Researcher: How does a nanobody grip a surface where lysines and glutamates crowd around a few hydrophobic side chains? That is the problem on this 7,8-dihydroneopterin aldolase from Chloroflexota, where the site spans helices and a strand near the C-terminus.

The target is: MKDKINIKNLVVYGVIGINSWERETKQKIEIDLEIESDLSKAMISDDINDTVNYRTISKNIIQHVENSEYYLVEKLAKNLLEICFKEDPNCNSVKITIRKPGAVRFAESVGVTIMRKKNEK

The starting nanobody is: EVQLVESGGGVVQPGGSLRLSCAASGFTDSQGKMYWYRQAAGIERELIASISSSRSANTADSVKGRFTISRDNSENTMYLQMNSLRAEDTGLYYCVKAGLIADSRISFQVVDHWGQGTLVTVSS

Here is the predicted structure of the unmutated complex.
């Protein structure tokens, strides 16, 4: 049972997919993040350093996706999870969903959901 | 192997300025939040400033308005511009960069890499 920061439907255009036409064209990519963090300190201090900075995470994700050329949504998802953990030490667990809208006829979208938690040494 | 090397420390009078640099090498990319910590004699290390790879920066209240952190991702280098230096700014300044070791199916191991530090002395 953990507090969460949510980023819902972050939309970015990037290169994704294995087909030759996908290598030449940016596609709409929809991203959801659920970030577990202990928010109790920030609830008292009102200090951005005590919580997850969702603006910074979103900016890093947008910049990465716009400049990326992944073949698989699984690989994209893994790398975006890594960015969260490398860029914000308050991320304790991150669940990411990546959607490719319109990629399959009659489906609103297809995609992947992956979750990882942080271990510190 | 990764390495962080600080430079730019020295002796300066109160009110003076210094610019610290941290060169990161051995990293596979420019990602990862970077930090400046300082340690005065007999005191625990203090976080002074941090900056994300998207250049979102934060500085401690004790140095806000006087110190500015920046980074150049193409050179994998971070800087600390230190203005209006005071005696209490004296200390060993460390560069730190967050890294990640993926070592299991359900978790990532987060590792902070530390430089050896560069000494700043503010004295009249």
């Amino acid at each position: 049972m953990k507090d969460k920061i949510n980023i819902k439907n972050l939309v970015v255009y990037g290169v994704i997919g294995i087909n030759s036409w996908e290598r030449e064209t940016k596609q709409k990519i929809e991203i959801d993040l659920e970030i577990e963090s202990d928010l109790s300190k920030a609830m008292i201090s009102d200090d951005i350093n005590d919580t997850v900075n969702y603006r910074t995470i979103s900016k890093n994700i947008i910049q990465h996706v716009e400049n990326s050329e992944y073949y698989l949504v699984e690989k994209l998802a893994k790398n975006l999870l890594e960015i969260c953990f490398k860029e914000d030490p308050n991320c304790n667990s991150v669940k990411i969903t990546i959607r490719k809208p319109g990629a399959v006829r009659f489906a609103e979208s297809v995609g992947v959901t992956i979750m990882r938690k942080k271990n510190e040494k | 192997e990764v390495q962080l090397v600080e430079s730019g420390g020295g002796v300066v009078q109160p009110g003076g300025s210094l610019r610290l640099s941290c060169a990161a090498s051995g990293f596979t990319d420019s990602q990862g939040k970077m930090y400046w910590y300082r340690q005065a004699a007999g005191i625990e290390r203090e976080l002074i400033a941090s900056i994300s790879s998207s250049r979102s920066a934060n500085t401690a209240d004790s140095v806000k308005g006087r110190f500015t952190i920046s980074r150049d991702n193409s050179e994998n280098t971070m800087y600390l511009q230190m203005n209006s230096l005071r005696a209490e700014d004296t200390g060993l300044y460390y560069c730190v960069k967050a890294g990640l070791i993926a070592d299991s199916r359900i978790s990532f191991q987060v590792v902070d890499h530390w430089g050896q530090g560069t000494l700043v002395t503010v004295s009249s």

Modeller: It has to combine packing with well-placed polar groups. Initially, CDR1 and CDR2 meet the target's helices, while CDR3 pairs with the strand's backbone at K117 and N119. Every structure and binding effect discussed here is computed, not measured. Numbering runs sequentially along each chain and follows no antibody scheme.

Researcher: What does Q31→Y/Q109→T do, in the binder's CDR1 and CDR3?

Modeller: It outperforms the start in silico and becomes the baseline. Q31 hydrogen-bonds to target H64 and K86 and rests against I83. Tyrosine gives up the K86 bond, keeps the other contacts and adds packing against H64. Either residue at 109 only grazes target N119 and K121, and binder S54 loses a hydrogen bond to target N60. The ring's packing plausibly helps, but the two mutations cannot be credited separately.

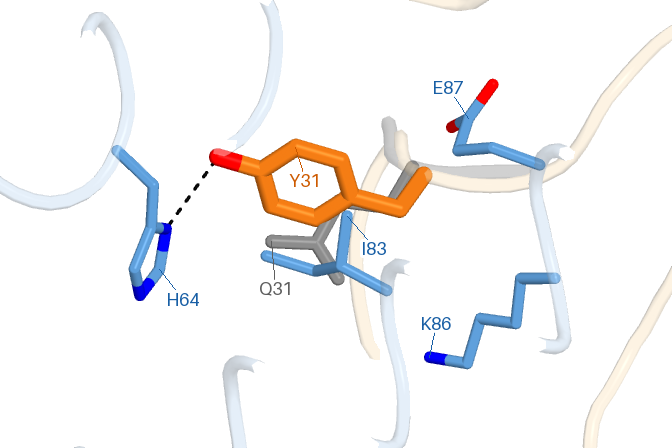
Q31→Y near target H64, I83 and K86, with the old side chain gray, the new one orange and target residues blue. Only one of the repeated predictions is pictured each time, with dashes for its possible hydrogen bonds; the text counts only contacts that most of the models share.

Researcher: And S107→D, in CDR3?

Modeller: Predicted binding is far weaker. The serine lies against target K117 and hydrogen-bonds to N119, whereas the variant has no reliable placement. Aspartate might seem suited to a lysine neighbour, but a charged group may be hard to accommodate so close to the paired backbones.

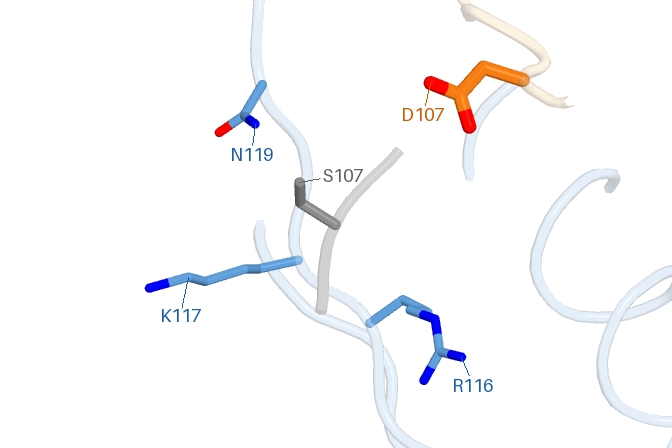
S107→D laid onto the baseline pose beside target R116, K117 and N119.

Researcher: What about R105→G in the same loop?

Modeller: Predicted binding is essentially unchanged, and the baseline keeps arginine. This position hydrogen-bonds to target R116 through its backbone, which glycine also does, so the side chain appears dispensable. Binder D103 also gains a salt bridge to R116, with no net benefit.

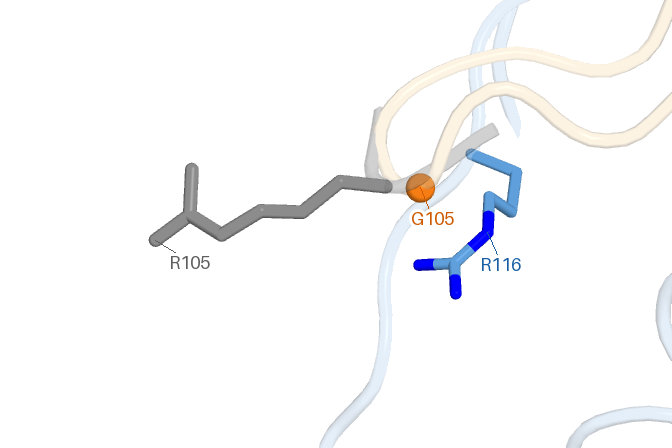
R105→G beside target R116.

Researcher: How does S53→T/F108→L fare, across CDR2 and CDR3?

Modeller: It underperforms badly in silico. In the baseline, S53 hydrogen-bonds to target N60 and E87, while F108 nestles against target L81, E82, F85 and R116 and pairs its backbone with K117 and N119. The variant's pose is uncertain. Threonine's methyl may crowd the polar contacts, or leucine may fill the ring's space poorly, or both.

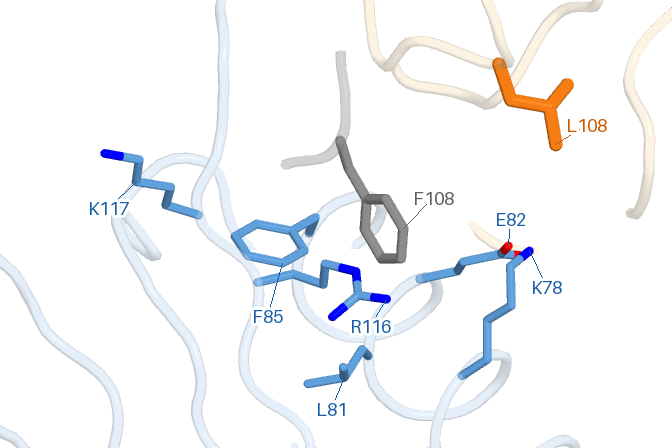
F108→L superimposed on the baseline pose among target L81, E82, F85 and R116.

Researcher: What happens with Y31→F?

Modeller: Predicted binding is weaker. Phenylalanine still sits against target H64 and I83, but without the hydroxyl it cannot hydrogen-bond to H64. That suggests tyrosine's polar tip contributes alongside its ring.

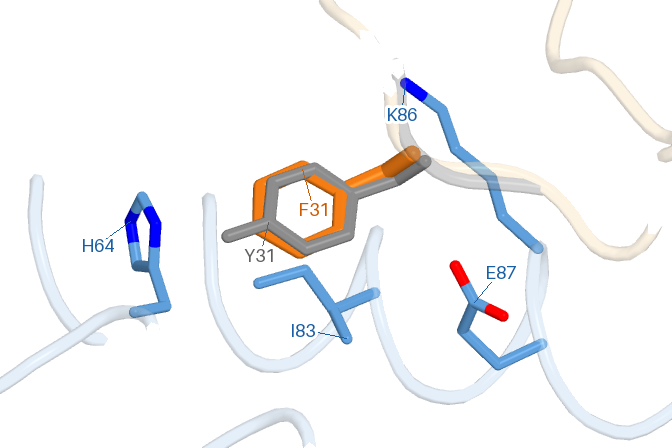
Y31→F beside target H64 and I83.

Researcher: And S52→R/L100→F, in CDR2 and CDR3?

Modeller: The pair falls far below the baseline in silico. S52 only brushes target T56 and E87, and L100 lies against target E82 and K86. Both replacements are bulkier, so crowding is plausible, but there is no dependable structure and neither mutation is isolated.

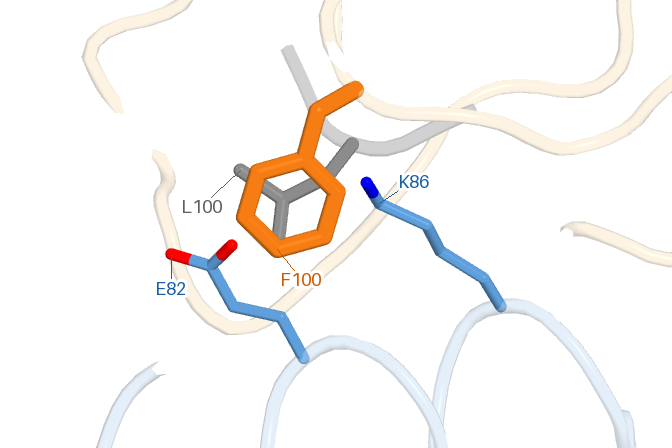
L100→F laid onto the baseline pose next to target E82 and K86.

Researcher: What does S53→Q give?

Modeller: Much weaker predicted binding, with no trustworthy pose. Glutamine can form hydrogen bonds, but its amide sits farther from the backbone than serine's hydroxyl. It probably overshoots the spot from which serine reaches both N60 and E87 on the target.

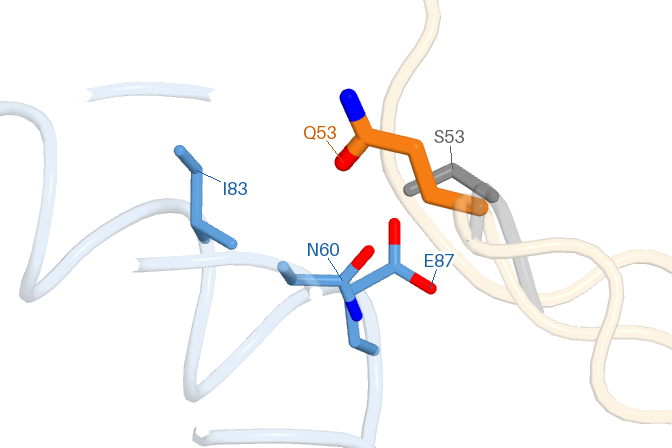
S53→Q placed on the baseline pose near target N60, I83 and E87.

Researcher: How about T109→S, in CDR3?

Modeller: It underperforms by a wide margin in silico, and the complex cannot be modelled with confidence. T109 hardly meets target N119 and K121, so its contacts do not explain this. Threonine's branched side chain favors an extended backbone, which might help the loop lie along the target strand.

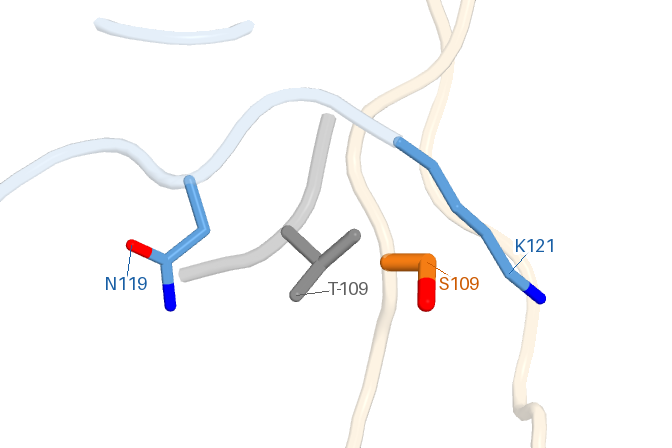
T109→S overlaid on the baseline pose beside target N119 and K121.

Researcher: And S54→N, in CDR2?

Modeller: Predicted binding is stronger, so N54 joins Y31 and T109 in the baseline. Serine leans on target K59, whereas asparagine settles against N60. The larger amide may fit this polar stretch of helix better, though it shows no new hydrogen bond.

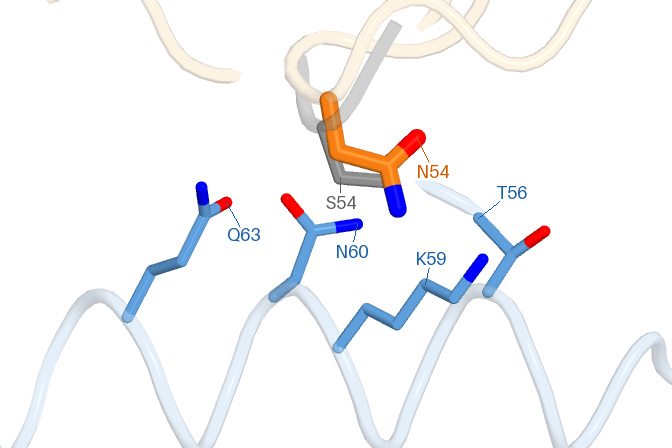
S54→N near target T56, K59, N60 and Q63.

Researcher: What comes of Y31→F/D103→E, in CDR1 and CDR3?

Modeller: It underperforms heavily in silico. Position 31 again loses its bond to target H64. D103 forms a salt bridge with target K78, despite the like charge of E82 nearby, while the longer glutamate loses that bridge and merely skims N119. Binder I101 also loses its packing with target K121, and binder S104 its backbone bond to R116, suggesting a shift in CDR3. A new backbone bond from binder N54 to target N60 does not make up the difference.

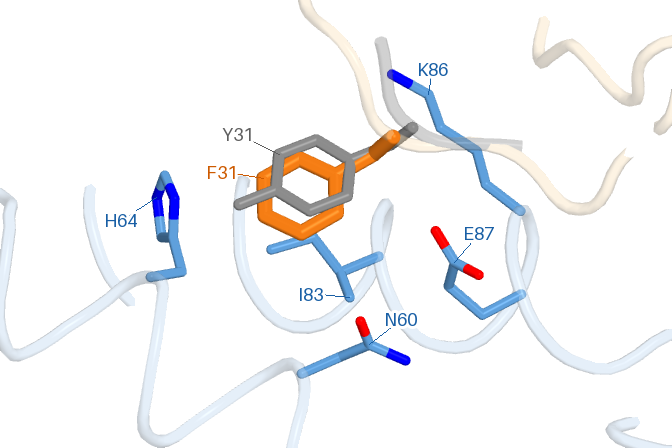
Y31→F, from Y31→F/D103→E, near target N60, H64 and I83.

Researcher: What about Y31→N/F108→K?

Modeller: Predicted binding drops sharply, and no convincing pose emerges. Two aromatic rings go at once: Y31 from target H64 and I83, and F108 from target K78, L81, E82, F85 and R116. Lysine would bring positive charge into a partly hydrophobic patch flanked by positive residues, but this pair cannot show what that costs.

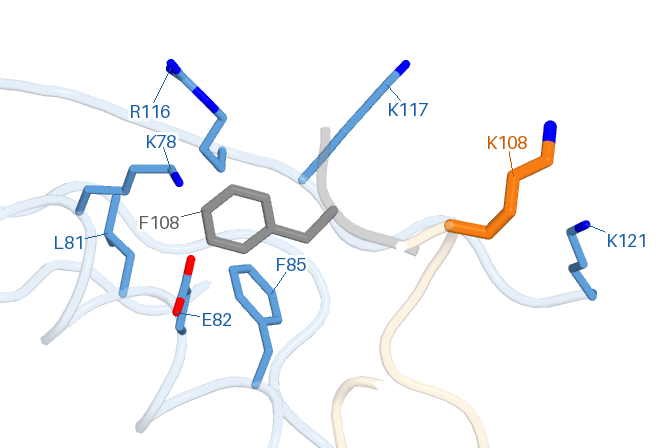
F108→K laid onto the baseline pose among target K78, L81, E82, F85 and R116.

Researcher: How does D29→M/Y35→H do, both in CDR1?

Modeller: It greatly underperforms the baseline in silico, leaving its placement unclear. Methionine cannot keep D29's salt bridge to target K86, and histidine changes a ring that only grazes target P89. The lost charge pair is a tempting explanation, but either mutation could be responsible.

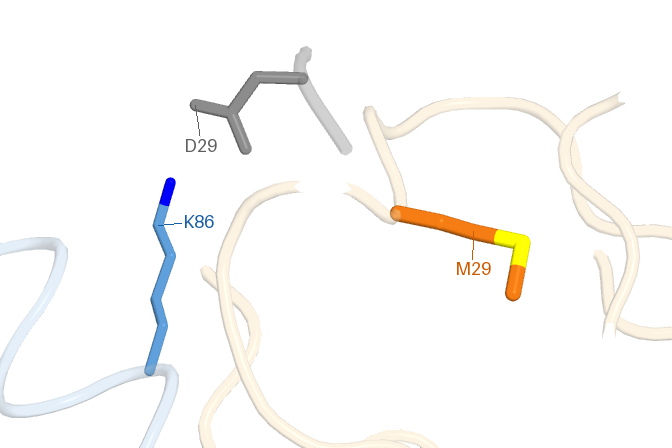
D29→M superimposed on the baseline pose beside target K86.

Researcher: And Y31→F alone, now that the baseline has N54?

Modeller: Predicted binding is again weaker. The ring keeps its packing and loses the bond to target H64, while binder N54 gains the backbone bond to target N60. The decline is smaller than with Y31→F/D103→E, which implies that D103→E adds a penalty in that pair.

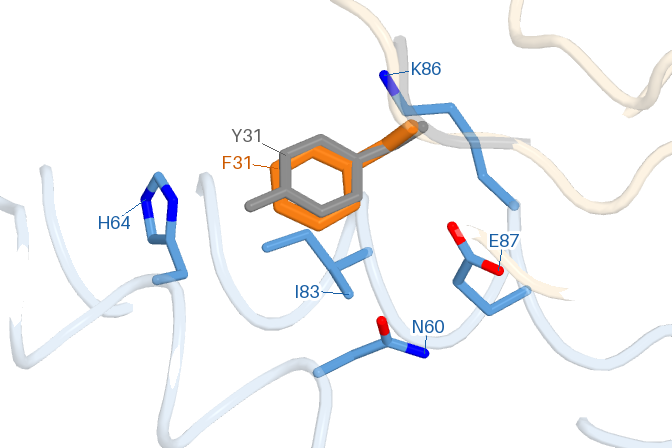
Y31→F near target N60, H64, I83, K86 and E87.

Researcher: What does Y35→F do?

Modeller: It underperforms in silico. Both rings make only marginal contact with target P89, so the interface offers no clear reason. The hydroxyl might help organize the nanobody itself.

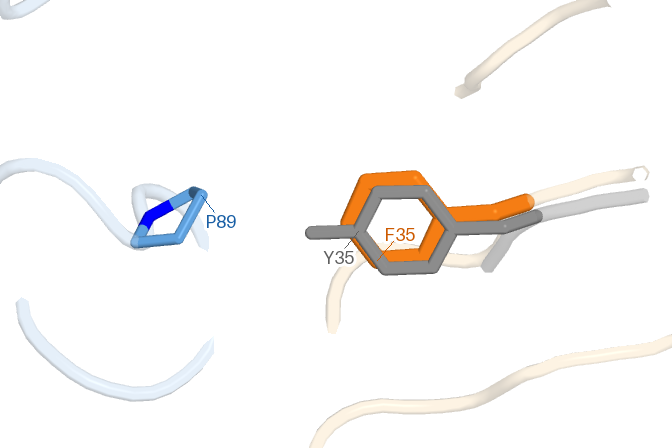
Y35→F beside target P89.

Researcher: And S53→H?

Modeller: Predicted binding is far weaker, and the pose is unresolved. Histidine puts a ring where serine's hydroxyl links target N60 and E87. Together with glutamine, and less directly threonine, it suggests there is little room for anything larger than serine.

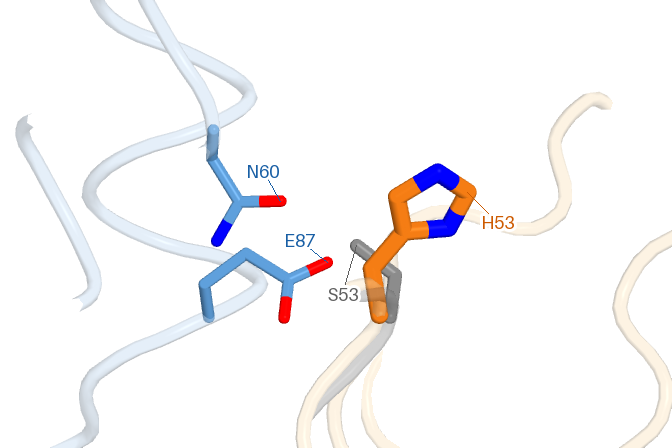
S53→H placed on the baseline pose next to target N60 and E87.

Researcher: How does Y31→N fare by itself?

Modeller: It underperforms severely in silico, with no reliable structure. Asparagine is probably too short to reach target H64 and I83 as tyrosine, phenylalanine and the original glutamine do. Since this mutation causes a large loss alone, Y31→N/F108→K says little about lysine at 108.

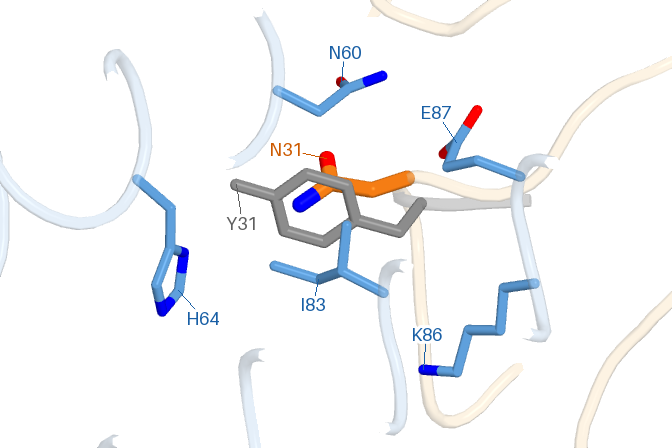
Y31→N overlaid on the baseline pose near target H64 and I83.

Researcher: What about A98→R, at the base of CDR3?

Modeller: It outperforms the baseline in silico and is kept. Alanine scarcely reaches target K86. Arginine extends along K86 and P89, hydrogen-bonds to the backbone of F85 and forms a salt bridge with E120, which apparently outweighs the like charge of nearby target K118. Binder T109 now packs against target N119, and binder V110 gains packing with E120 and a backbone pairing with K121, although binder I101 loses its packing on K121.

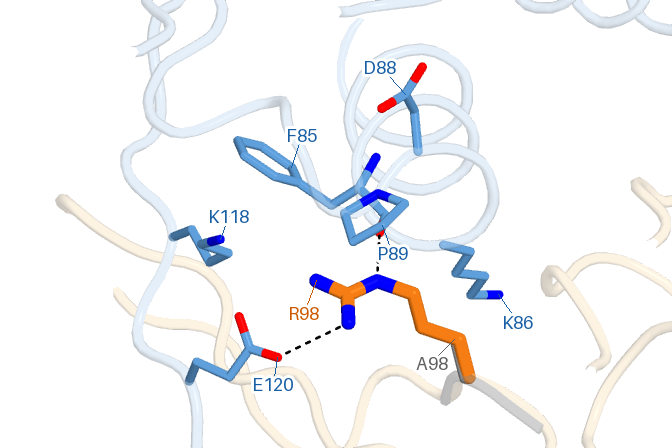
A98→R among target F85, K86, P89, K118 and E120.

Researcher: Which design ranks highest overall?

Modeller: The one carrying Q31→Y/S54→N/A98→R/Q109→T. Its predicted binding is far stronger than the start's, and its interface is modelled with confidence.

Its sequence is: EVQLVESGGGVVQPGGSLRLSCAASGFTDSYGKMYWYRQAAGIERELIASISSNRSANTADSVKGRFTISRDNSENTMYLQMNSLRAEDTGLYYCVKRGLIADSRISFTVVDHWGQGTLVTVSS

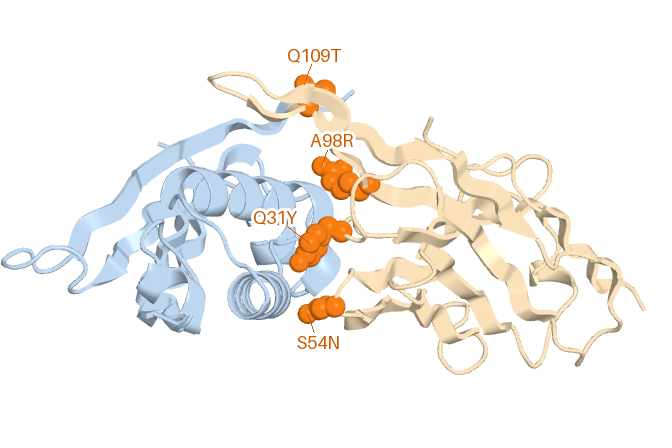
The whole final complex, with the target pale blue, the binder pale orange and side chains that differ from the start as orange spheres.

Researcher: So what does this target want from a binder?

Modeller: Along the helices, the predictions favor tyrosine at binder position 31, with a ring for target H64 and I83 and a hydroxyl for H64. They favor a small serine at 53 between target N60 and E87, and asparagine at 54 against N60. Charged side chains suit places where they reach a partner: arginine at 98 for target E120 and, on evidence from paired mutations, aspartates at 103 and 29 for target K78 and K86.

Along the strand, the modelled grip relies largely on CDR3 backbone hydrogen bonds, with serine preferred at 107, threonine at 109 and little need for a side chain at 105. Binder F108 covers the patch around target L81 and F85, though no variant isolates its contribution. The predictions argue against enlarging 53, placing aspartate at 107, shortening 31 or 109, and removing the hydroxyl from 31 or 35, so even lightly contacting positions deserve care.